A tryptophan, flanked by an isoleucine and several alanines, marked a hydrophobic stretch on the helices of the target, a HEAT repeat domain-containing protein from Anaerolineaceae. Arginines and lysines lay toward both ends of the site. The starting binder was a 65-residue minibinder with three helices.

Target sequence: MNIMLKKLAGGDLRSIGNSDEIVKIILKNTGDFKHLFEGLYSADPVIRMRSADAIEKITQTRPDLLYHYKNEILDLATKTEQKEMRWHFAQIMPRLDLAEHERKHAFHIIEGYLNSQSAIVQACSLECLYDLGEKDAVLREKAIDYLQQGLESNYKAVQARSRKILSKNDVK

Starting binder: QEDSSDASRRKLRMFAELLADAAERNGEFNPEDYREEFEELEFFVSDEELERLVRKALEKRKKKQ

Computed backbone of the complex, before any changes:
């Protein structure tokens, strides 16, 4: 059995440290990142979520570890309907080193997340769309339009996140 | 379905980050304003625990400034 999957399946669920422990292990030996990535394909949704959480934490400082996985991430992000997976993909998508065509593909995937029945997914997705537009004026204009629609969301938390992102852009 | 306490903690932290956005702007937050978002959590959280998590999120933001 993959030792990383065994750790992800294992047991101290009261500990904040299941993904934090894995993060420390991988940062000491980044060659094991591939085994963590395999957890995203697990049939067990707990293993999928813990893998995604650890990957998100690791790639905050080591986004380079995603270099070989952009196609896999785009494919998984397209296929998942799991809310927890969607918000994690929205967090990590802007960390990918995407060519122009790949950014447009990623943008389209994350647009679909805006239909999620989840304030967390919607807020993370709006921020992702904004970040994907950093180097593309057409995508940035679309992201701003989505953020302006977010100001009228049924989720007050989405309204708040939209205001925060728009204030950074000076378009309010 | 399986013991989701780790998943529940992550979801709650993400939710607290969203509420912190509102608290930063308004100087406070009222849990009653977010009843629909609470349904997403699918578990009970006390107002005291939510306030603690929001305060923690706001403190982390001040450290980054």
């Amino acid at each position: 059995m993959n030792i990383m999957l065994k750790k992800l399946a294992g047991g101290d669920l009261r500990s904040i440290g299941n993904s934090d422990e894995i993060v420390k292990i991988i940062l000491k030996n980044t060659g094991d990142f591939k085994h963590l990535f395999e957890g995203l394909y697990s049939a067990d949704p707990v293993i999928r979520m813990r893998s995604a959480d650890a990957i998100e934490k690791i790639t905050q400082t080591r986004p380079d570890l995603l270099y070989h996985y952009k196609n896999e991430i785009l494919d998984l992000a397209t296929k998942t309907e799991q809310k927890e997976m969607r918000w994690h993909f929205a967090q990590i998508m802007p960390r990918l080193d995407l060519a122009e065509h790949e950014r447009k593909h990623a943008f389209h995937i994350i647009e679909g997340y805006l239909n999620s029945q989840s304030a967390i997914v919607q807020a993370c997705s709006l921020e992702c769309l904004y970040d994907l537009g950093e180097k593309d004026a057409v995508l940035r204009e679309k992201a701003i339009d989505y953020l302006q629609q977010g100001l009228e969301s049924n989720y007050k938390a989405v309204q708040a996140r939209s205001r925060k992102i728009l204030s950074k852009n000076d378009v309010k | 379905q399986e013991d989701s306490s780790d998943a529940s903690r992550r979801k709650l932290r993400m939710f607290a980050e969203l509420l912190a956005d509102a608290a930063e702007r308004n100087g406070e937050f009222n849990p009653e304003d977010y009843r629909e978002e609470f349904e997403e959590l699918e578990f009970f959280v006390s107002d005291e625990e939510l306030e603690r998590l929001v305060r923690k999120a706001l403190e982390k933001r001040k450290k980054k400034q």

All structures and binding outcomes described here were predicted by computation, and none was measured. Each variant was made from the working design, the best one up to that point, and compared with it. Edits always refer to the binder.

The first variant combined D6S, K11Q, M14L and Y34H, and it came out behind in the prediction. In helix 1, the binder's Asp6 and Lys11 had formed salt bridges with the target's Arg50 and Glu84, and the neutral replacements lost both. Gln11 lay against the target's Trp87 and Ile120, as Leu14 did in place of methionine. In helix 2, His34 kept the target's Lys156 but no longer reached Ala157. The lost charge pairs may have mattered, but no single edit could be blamed, and the set was dropped.

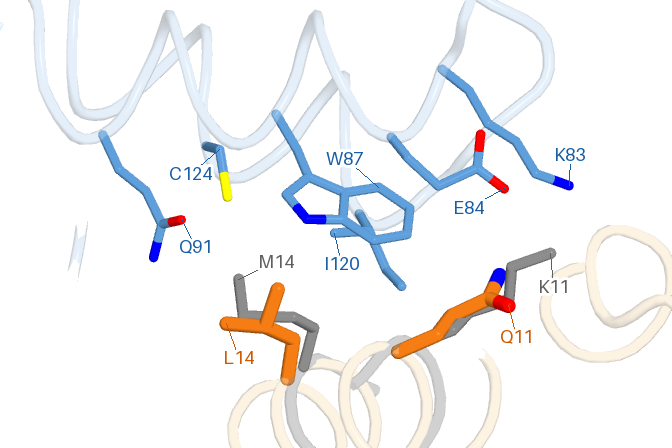
M14L and K11Q near the target's Glu84, Trp87 and Ile120, with old side chains gray, new ones orange and target residues blue. The close-ups each come from a single predicted structure, whose polar contacts are dashed; the text counts only contacts that most of the models share.

With Y34E and E40Q, both in helix 2, the binder was far less likely to bind, by the model, and could not be placed reliably. Its Tyr34 had rested on the target's Lys156 and Ala157. Its Glu40 had hydrogen-bonded to the target's Ser118 and the backbone of Ala119 while touching Ile120. Glutamine has nearly the shape of glutamate but no charge, so it may have held that loop and helix end less well; losing the aromatic ring at 34 could also have contributed.

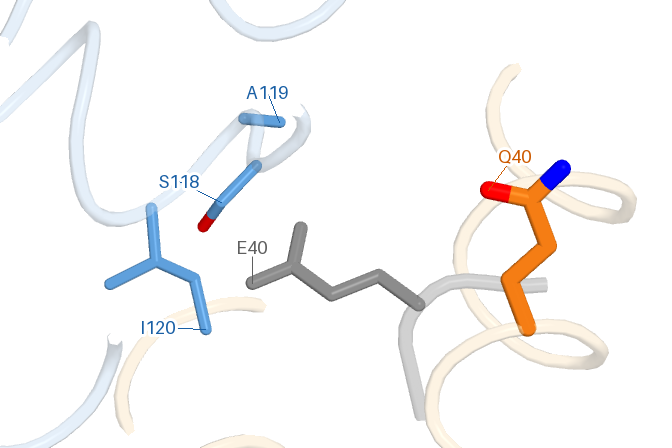
E40Q laid onto the earlier pose, beside the target's Ser118, Ala119 and Ile120.

E17K with D21N, in helix 1, was predicted to be strongly deleterious. The binder's Asp21 had formed salt bridges with the target's Arg161 and Lys164, and its Glu17 had grazed Arg161. The variant had no dependable pose to inspect, but removing two acids and adding a lysine opposite a basic patch was a plausible cause.

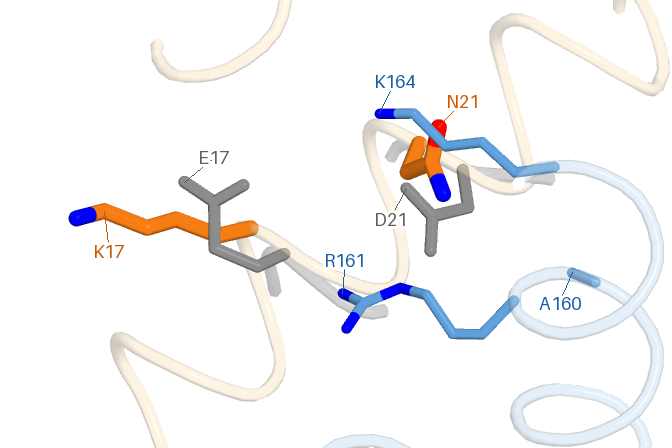
D21N and E17K laid onto the earlier pose, facing the target's Ala160, Arg161 and Lys164.

A variant carrying Q1F, R9S, L18F and Y34F was far inferior by the score, and its position on the target was uncertain. The binder's Gln1 had made no lasting contact, Arg9 had only brushed the target's Ile16, and Tyr34 stood to lose just a hydroxyl. Leu18, however, had sat among the target's Ala119, Ile120, Ala123, Ala157 and Arg161. A rigid phenyl ring may have been too large for that hollow, though this edit was not tested alone.

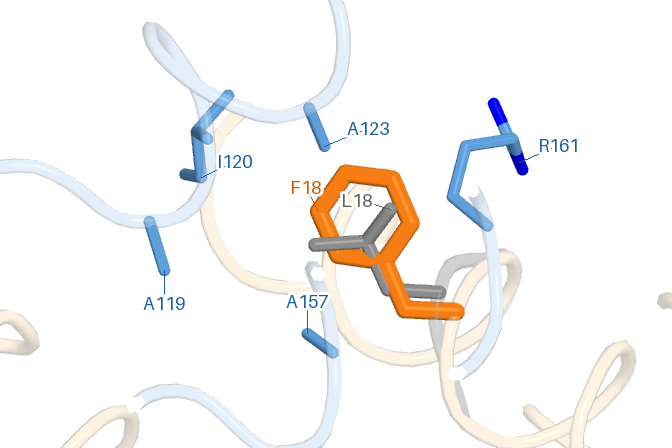
L18F among the target's Ala119, Ile120, Ala123, Ala157 and Arg161.

R25Q on its own came out ahead in the prediction. The binder's Arg25, in helix 1, had pressed against the target's Arg163, putting like charges together. Gln25 instead hydrogen-bonded to Arg163 and to the backbone of the target's Ala160, on which it also rested. Exchanging repulsion for hydrogen bonds probably explained the gain, which came even though the binder's Tyr34 lost touch with the target's Ala157. This variant became the working design.

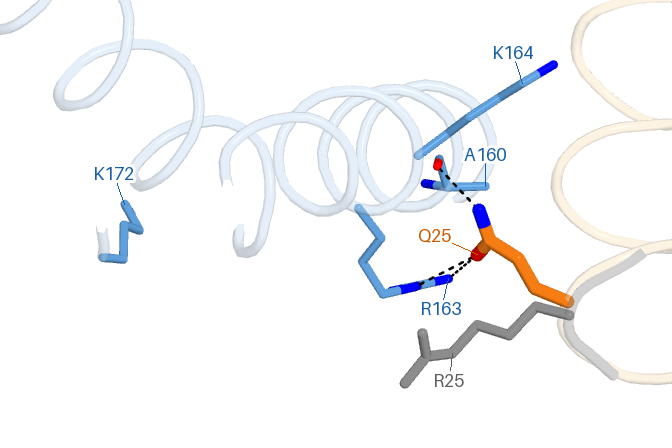
R25Q next to the target's Ala160, Arg163 and Lys164.

Together, M14L, F15L, E17D and Y34F were predicted to be beneficial. The binder's hydrophobic replacements kept their partners: Leu14 on the target's Trp87 and Ile120, Leu15 on Ile120, and Phe34 on Lys156. Asp17 formed a salt bridge with the target's Arg161, which the longer glutamate had hardly reached. Elsewhere the binder's Glu36 settled on the target's Tyr155, while Asp6 lost its bridge to Arg50 and Leu18 lost contact with Ala119 and Ala157. The new salt bridge may have helped, but the credit belonged to the group, and all four edits were carried forward.

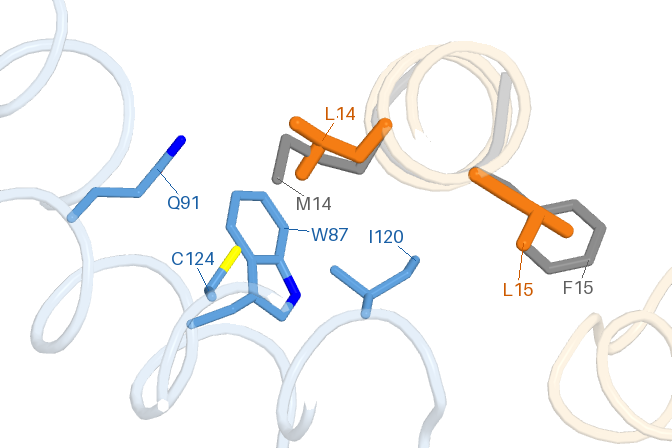
M14L and F15L beside the target's Trp87, Gln91 and Ile120.

The combination of L15T, D21E, E36F and E40Q fell far behind in the prediction, leaving no trustworthy pose. All four positions had touched the target: Leu15 at its Ile120, Asp21 at Arg161 and Lys164, Glu36 at Tyr155, and Glu40 around Ser118. Threonine offered less hydrophobic surface, glutamate at 21 kept the charge but lengthened its reach, and helix 2 lost two acids. Any of these could have unsettled the interface.

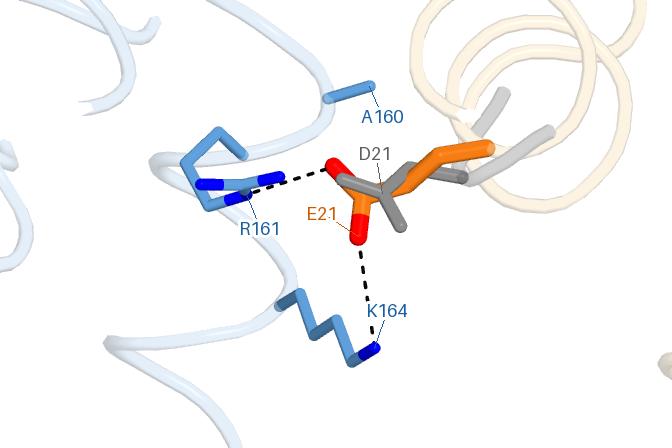
D21E opposite the target's Ala160, Arg161 and Lys164.

D17V and E37R made the binder much less likely to bind, by the model, which found no convincing placement for it. Valine could not replace the salt bridge from the binder's Asp17 to the target's Arg161. Glu37, in helix 2, had fitted against the target's Ala119, Tyr155 and Ala157 and hydrogen-bonded to the backbone of Lys156 and Ala157. Those residues begin a helix, where exposed backbone NH groups generally welcome a carboxylate, so arginine was probably a poor match.

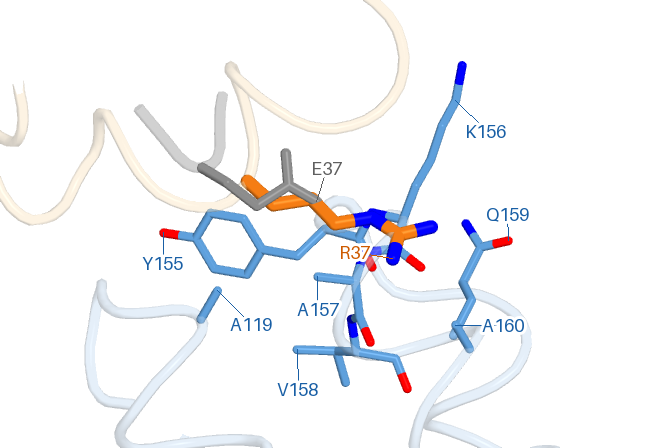
E37R laid onto the earlier pose, near the target's Ala119, Tyr155, Lys156 and Ala157.

The single edit E37Y was predicted to be highly deleterious. Yet Tyr37 touched the same target residues as glutamate and still hydrogen-bonded to the backbone of Lys156 and Ala157. Nearby, the binder's Phe34 left the target's Lys156, and its Glu36 traded contact with Tyr155 for a hydrogen bond to the Lys156 backbone. These shifts hardly explained so large a drop. One reading was that the start of the target's helix preferred a negative charge, which a neutral hydroxyl could not supply.

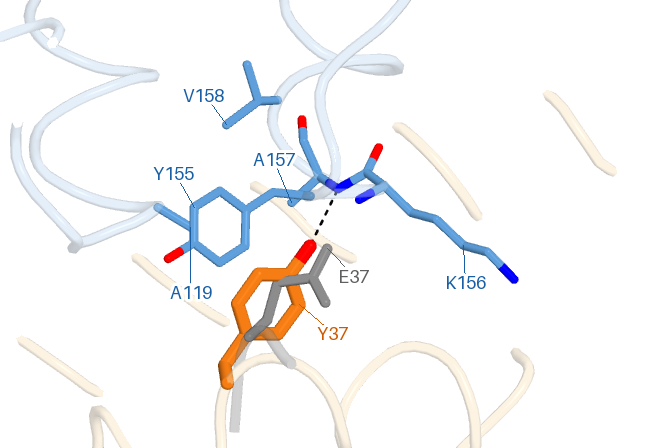
E37Y against the target's Ala119, Tyr155, Lys156 and Ala157.

D21I, also tested alone, was inferior by the score. Isoleucine lay against the target's Ala160, Arg161 and Lys164 but could not form the salt bridges that aspartate had made. The binder's Asp17 lost its bridge to Arg161 too. A like-charge approach between the binder's Arg61 and that arginine disappeared, but neither this nor the hydrophobic contact seemed to make up for the missing charge pairs.

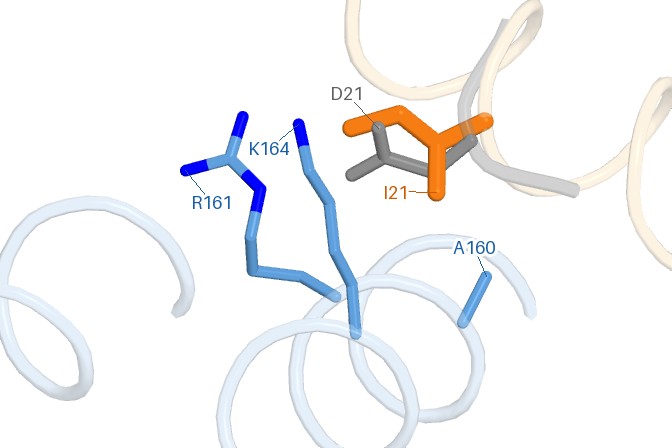
D21I facing the target's Ala160, Arg161 and Lys164.

Q1N was predicted to be neutral. At the tip of the binder's opening loop, glutamine had only skimmed the target's Arg14 and Val46, and asparagine made no consistent contact. With so little at stake there, the lack of change was unsurprising, and the working design kept Gln1.

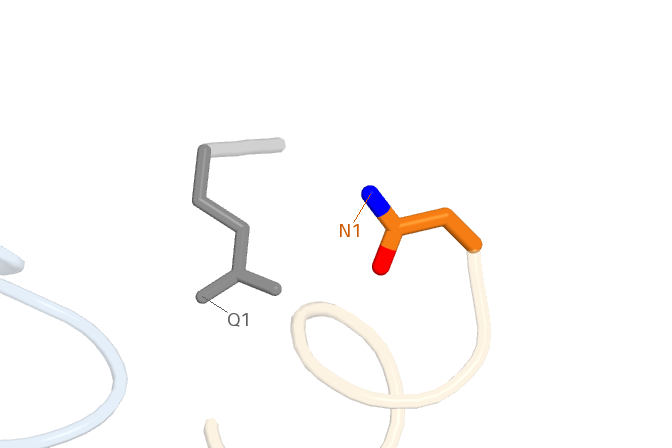
Q1N with the old binder laid onto the new pose, and no target residue near enough to draw.

K11Q paired with L50I was superior by the score. The binder's Lys11 had bridged to the target's Glu84 and touched Ile120; Gln11 gave up the bridge and lay on both Trp87 and Ile120. The binder's Asp6 also regained its salt bridge with the target's Arg50. Position 50 of the binder, in helix 3, stayed clear of the target with either side chain, so any effect there was presumably indirect. Both edits entered the working design, their shares unresolved. Since K11Q and M14L had also been in the first variant, neither was evidently harmful in every setting.

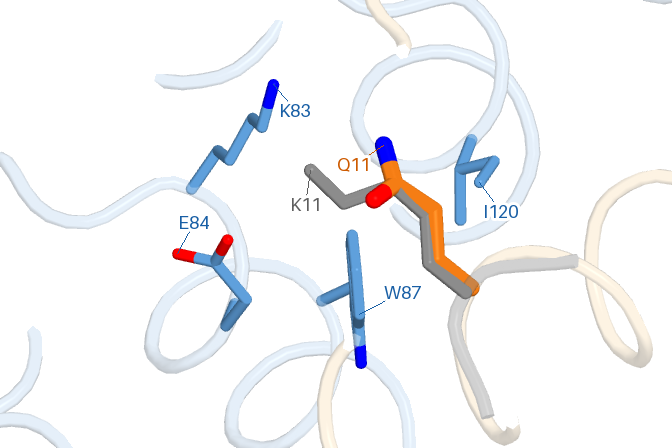
K11Q beside the target's Lys83, Glu84, Trp87 and Ile120.

E2K left the binder about as likely to bind as before, by the model. Neither side chain at this loop position engaged the target steadily, which probably explained why even a charge reversal was tolerated. The edit was not kept.

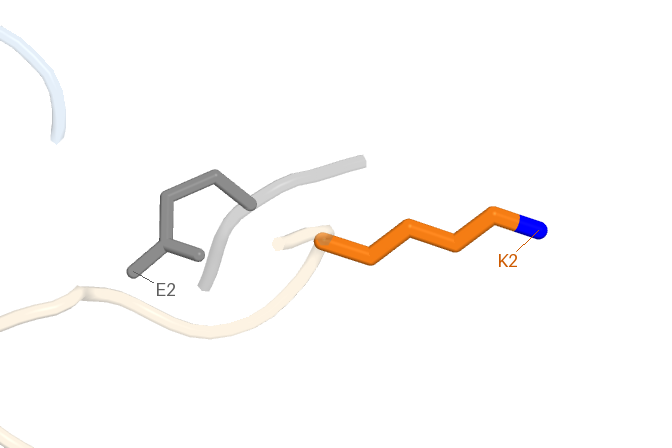
E2K with the old binder laid onto the new pose, and no target residue within drawing range.

A16V with K63A came out far behind in the prediction. Neither position, in helices 1 and 3 respectively, held a contact with the target before or after. The binder's Asp21 slipped off the target's Ala160 and its Glu40 off Ile120, while its Asp33 met Lys156. These small changes did not account for the size of the loss. A branched valine might have disturbed the binder's own helix packing, but that remained a guess.

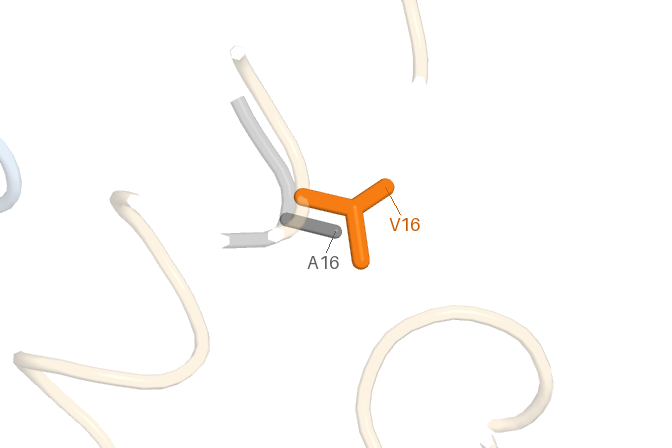
A16V, with no target residue close enough to be shown.

The set D17A, L18R, E40Q and R61Y was predicted to be severely deleterious, and no reliable complex emerged. Tyrosine at 61, in helix 3, removed a positive charge near the target's Arg161 and Lys164. But Ala17 could not bridge to that Arg161, and Arg18 brought a new positive charge to the largely hydrophobic hollow beside it. Gln40 again altered the residue that bonded to the target's Ser118 and Ala119, and by then to the Lys83 region as well. Any benefit at 61 was hidden by the other edits.

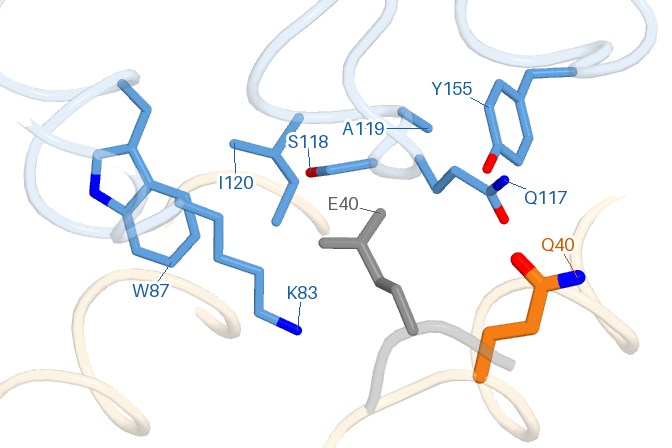
E40Q laid onto the earlier pose, among the target's Lys83, Ser118, Ala119 and Ile120.

S4F together with E37M was markedly inferior by the score. The binder's loop position 4 stayed away from the target with either residue. Met37 still touched the target's Ala119 and Ala157, but lost Tyr155 and the backbone hydrogen bonds that glutamate had made. The pose shifted: the binder's Glu36 left Tyr155, its Glu40 lost the bond to Ala119, and its Asp6 moved from the target's Arg50 to the like-charged Asp20. This fitted a need for a carboxylate at 37, although S4F could not be ruled out.

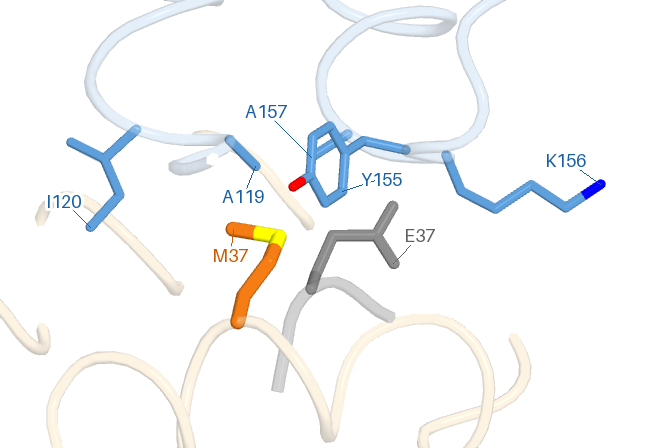
E37M near the target's Ala119, Tyr155, Lys156 and Ala157.

The best design overall was the one obtained with K11Q and L50I, which also carried R25Q, M14L, F15L, E17D and Y34F. It was far more likely to bind than the starting binder, by the model, and its interface was predicted with confidence.

Final binder: QEDSSDASRRQLRLLADLLADAAEQNGEFNPEDFREEFEELEFFVSDEEIERLVRKALEKRKKKQ

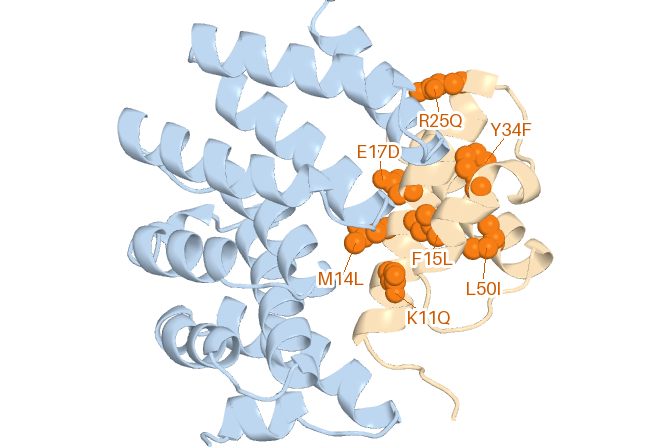
The whole final complex, with the target pale blue, the binder pale orange and side chains that differ from the start as orange spheres.

The predictions favored a hydrophobic centre on helix 1, with leucines at binder positions 14, 15 and 18 gathered around the target's Ile120, and Gln11 joining Leu14 on Trp87. Charge pairs flanked it: the binder's Asp6 and Arg10 met the target's Arg50 and Asp53, and its Asp17 and Asp21 faced Arg161, with Asp21 also reaching Lys164. At 25, a neutral hydrogen-bonding glutamine suited the target's Arg163 better than arginine did. On helix 2, the predictions favored Glu37 against the backbone of the target's Lys156 and Ala157, and Glu40 at Ser118 and Ala119, with Phe34 and Glu36 resting on Lys156 and Tyr155.

Single edits gave the firmest predicted grounds for avoiding arginine at 25 and the loss of the acids at 21 and 37. Bulk or charge at 18 and glutamine at 40 also looked unfavorable, though only in combination with other edits. The binder's first two positions tolerated the changes tried, but the A16V and K63A pair showed that edits away from the interface could still carry a large predicted cost.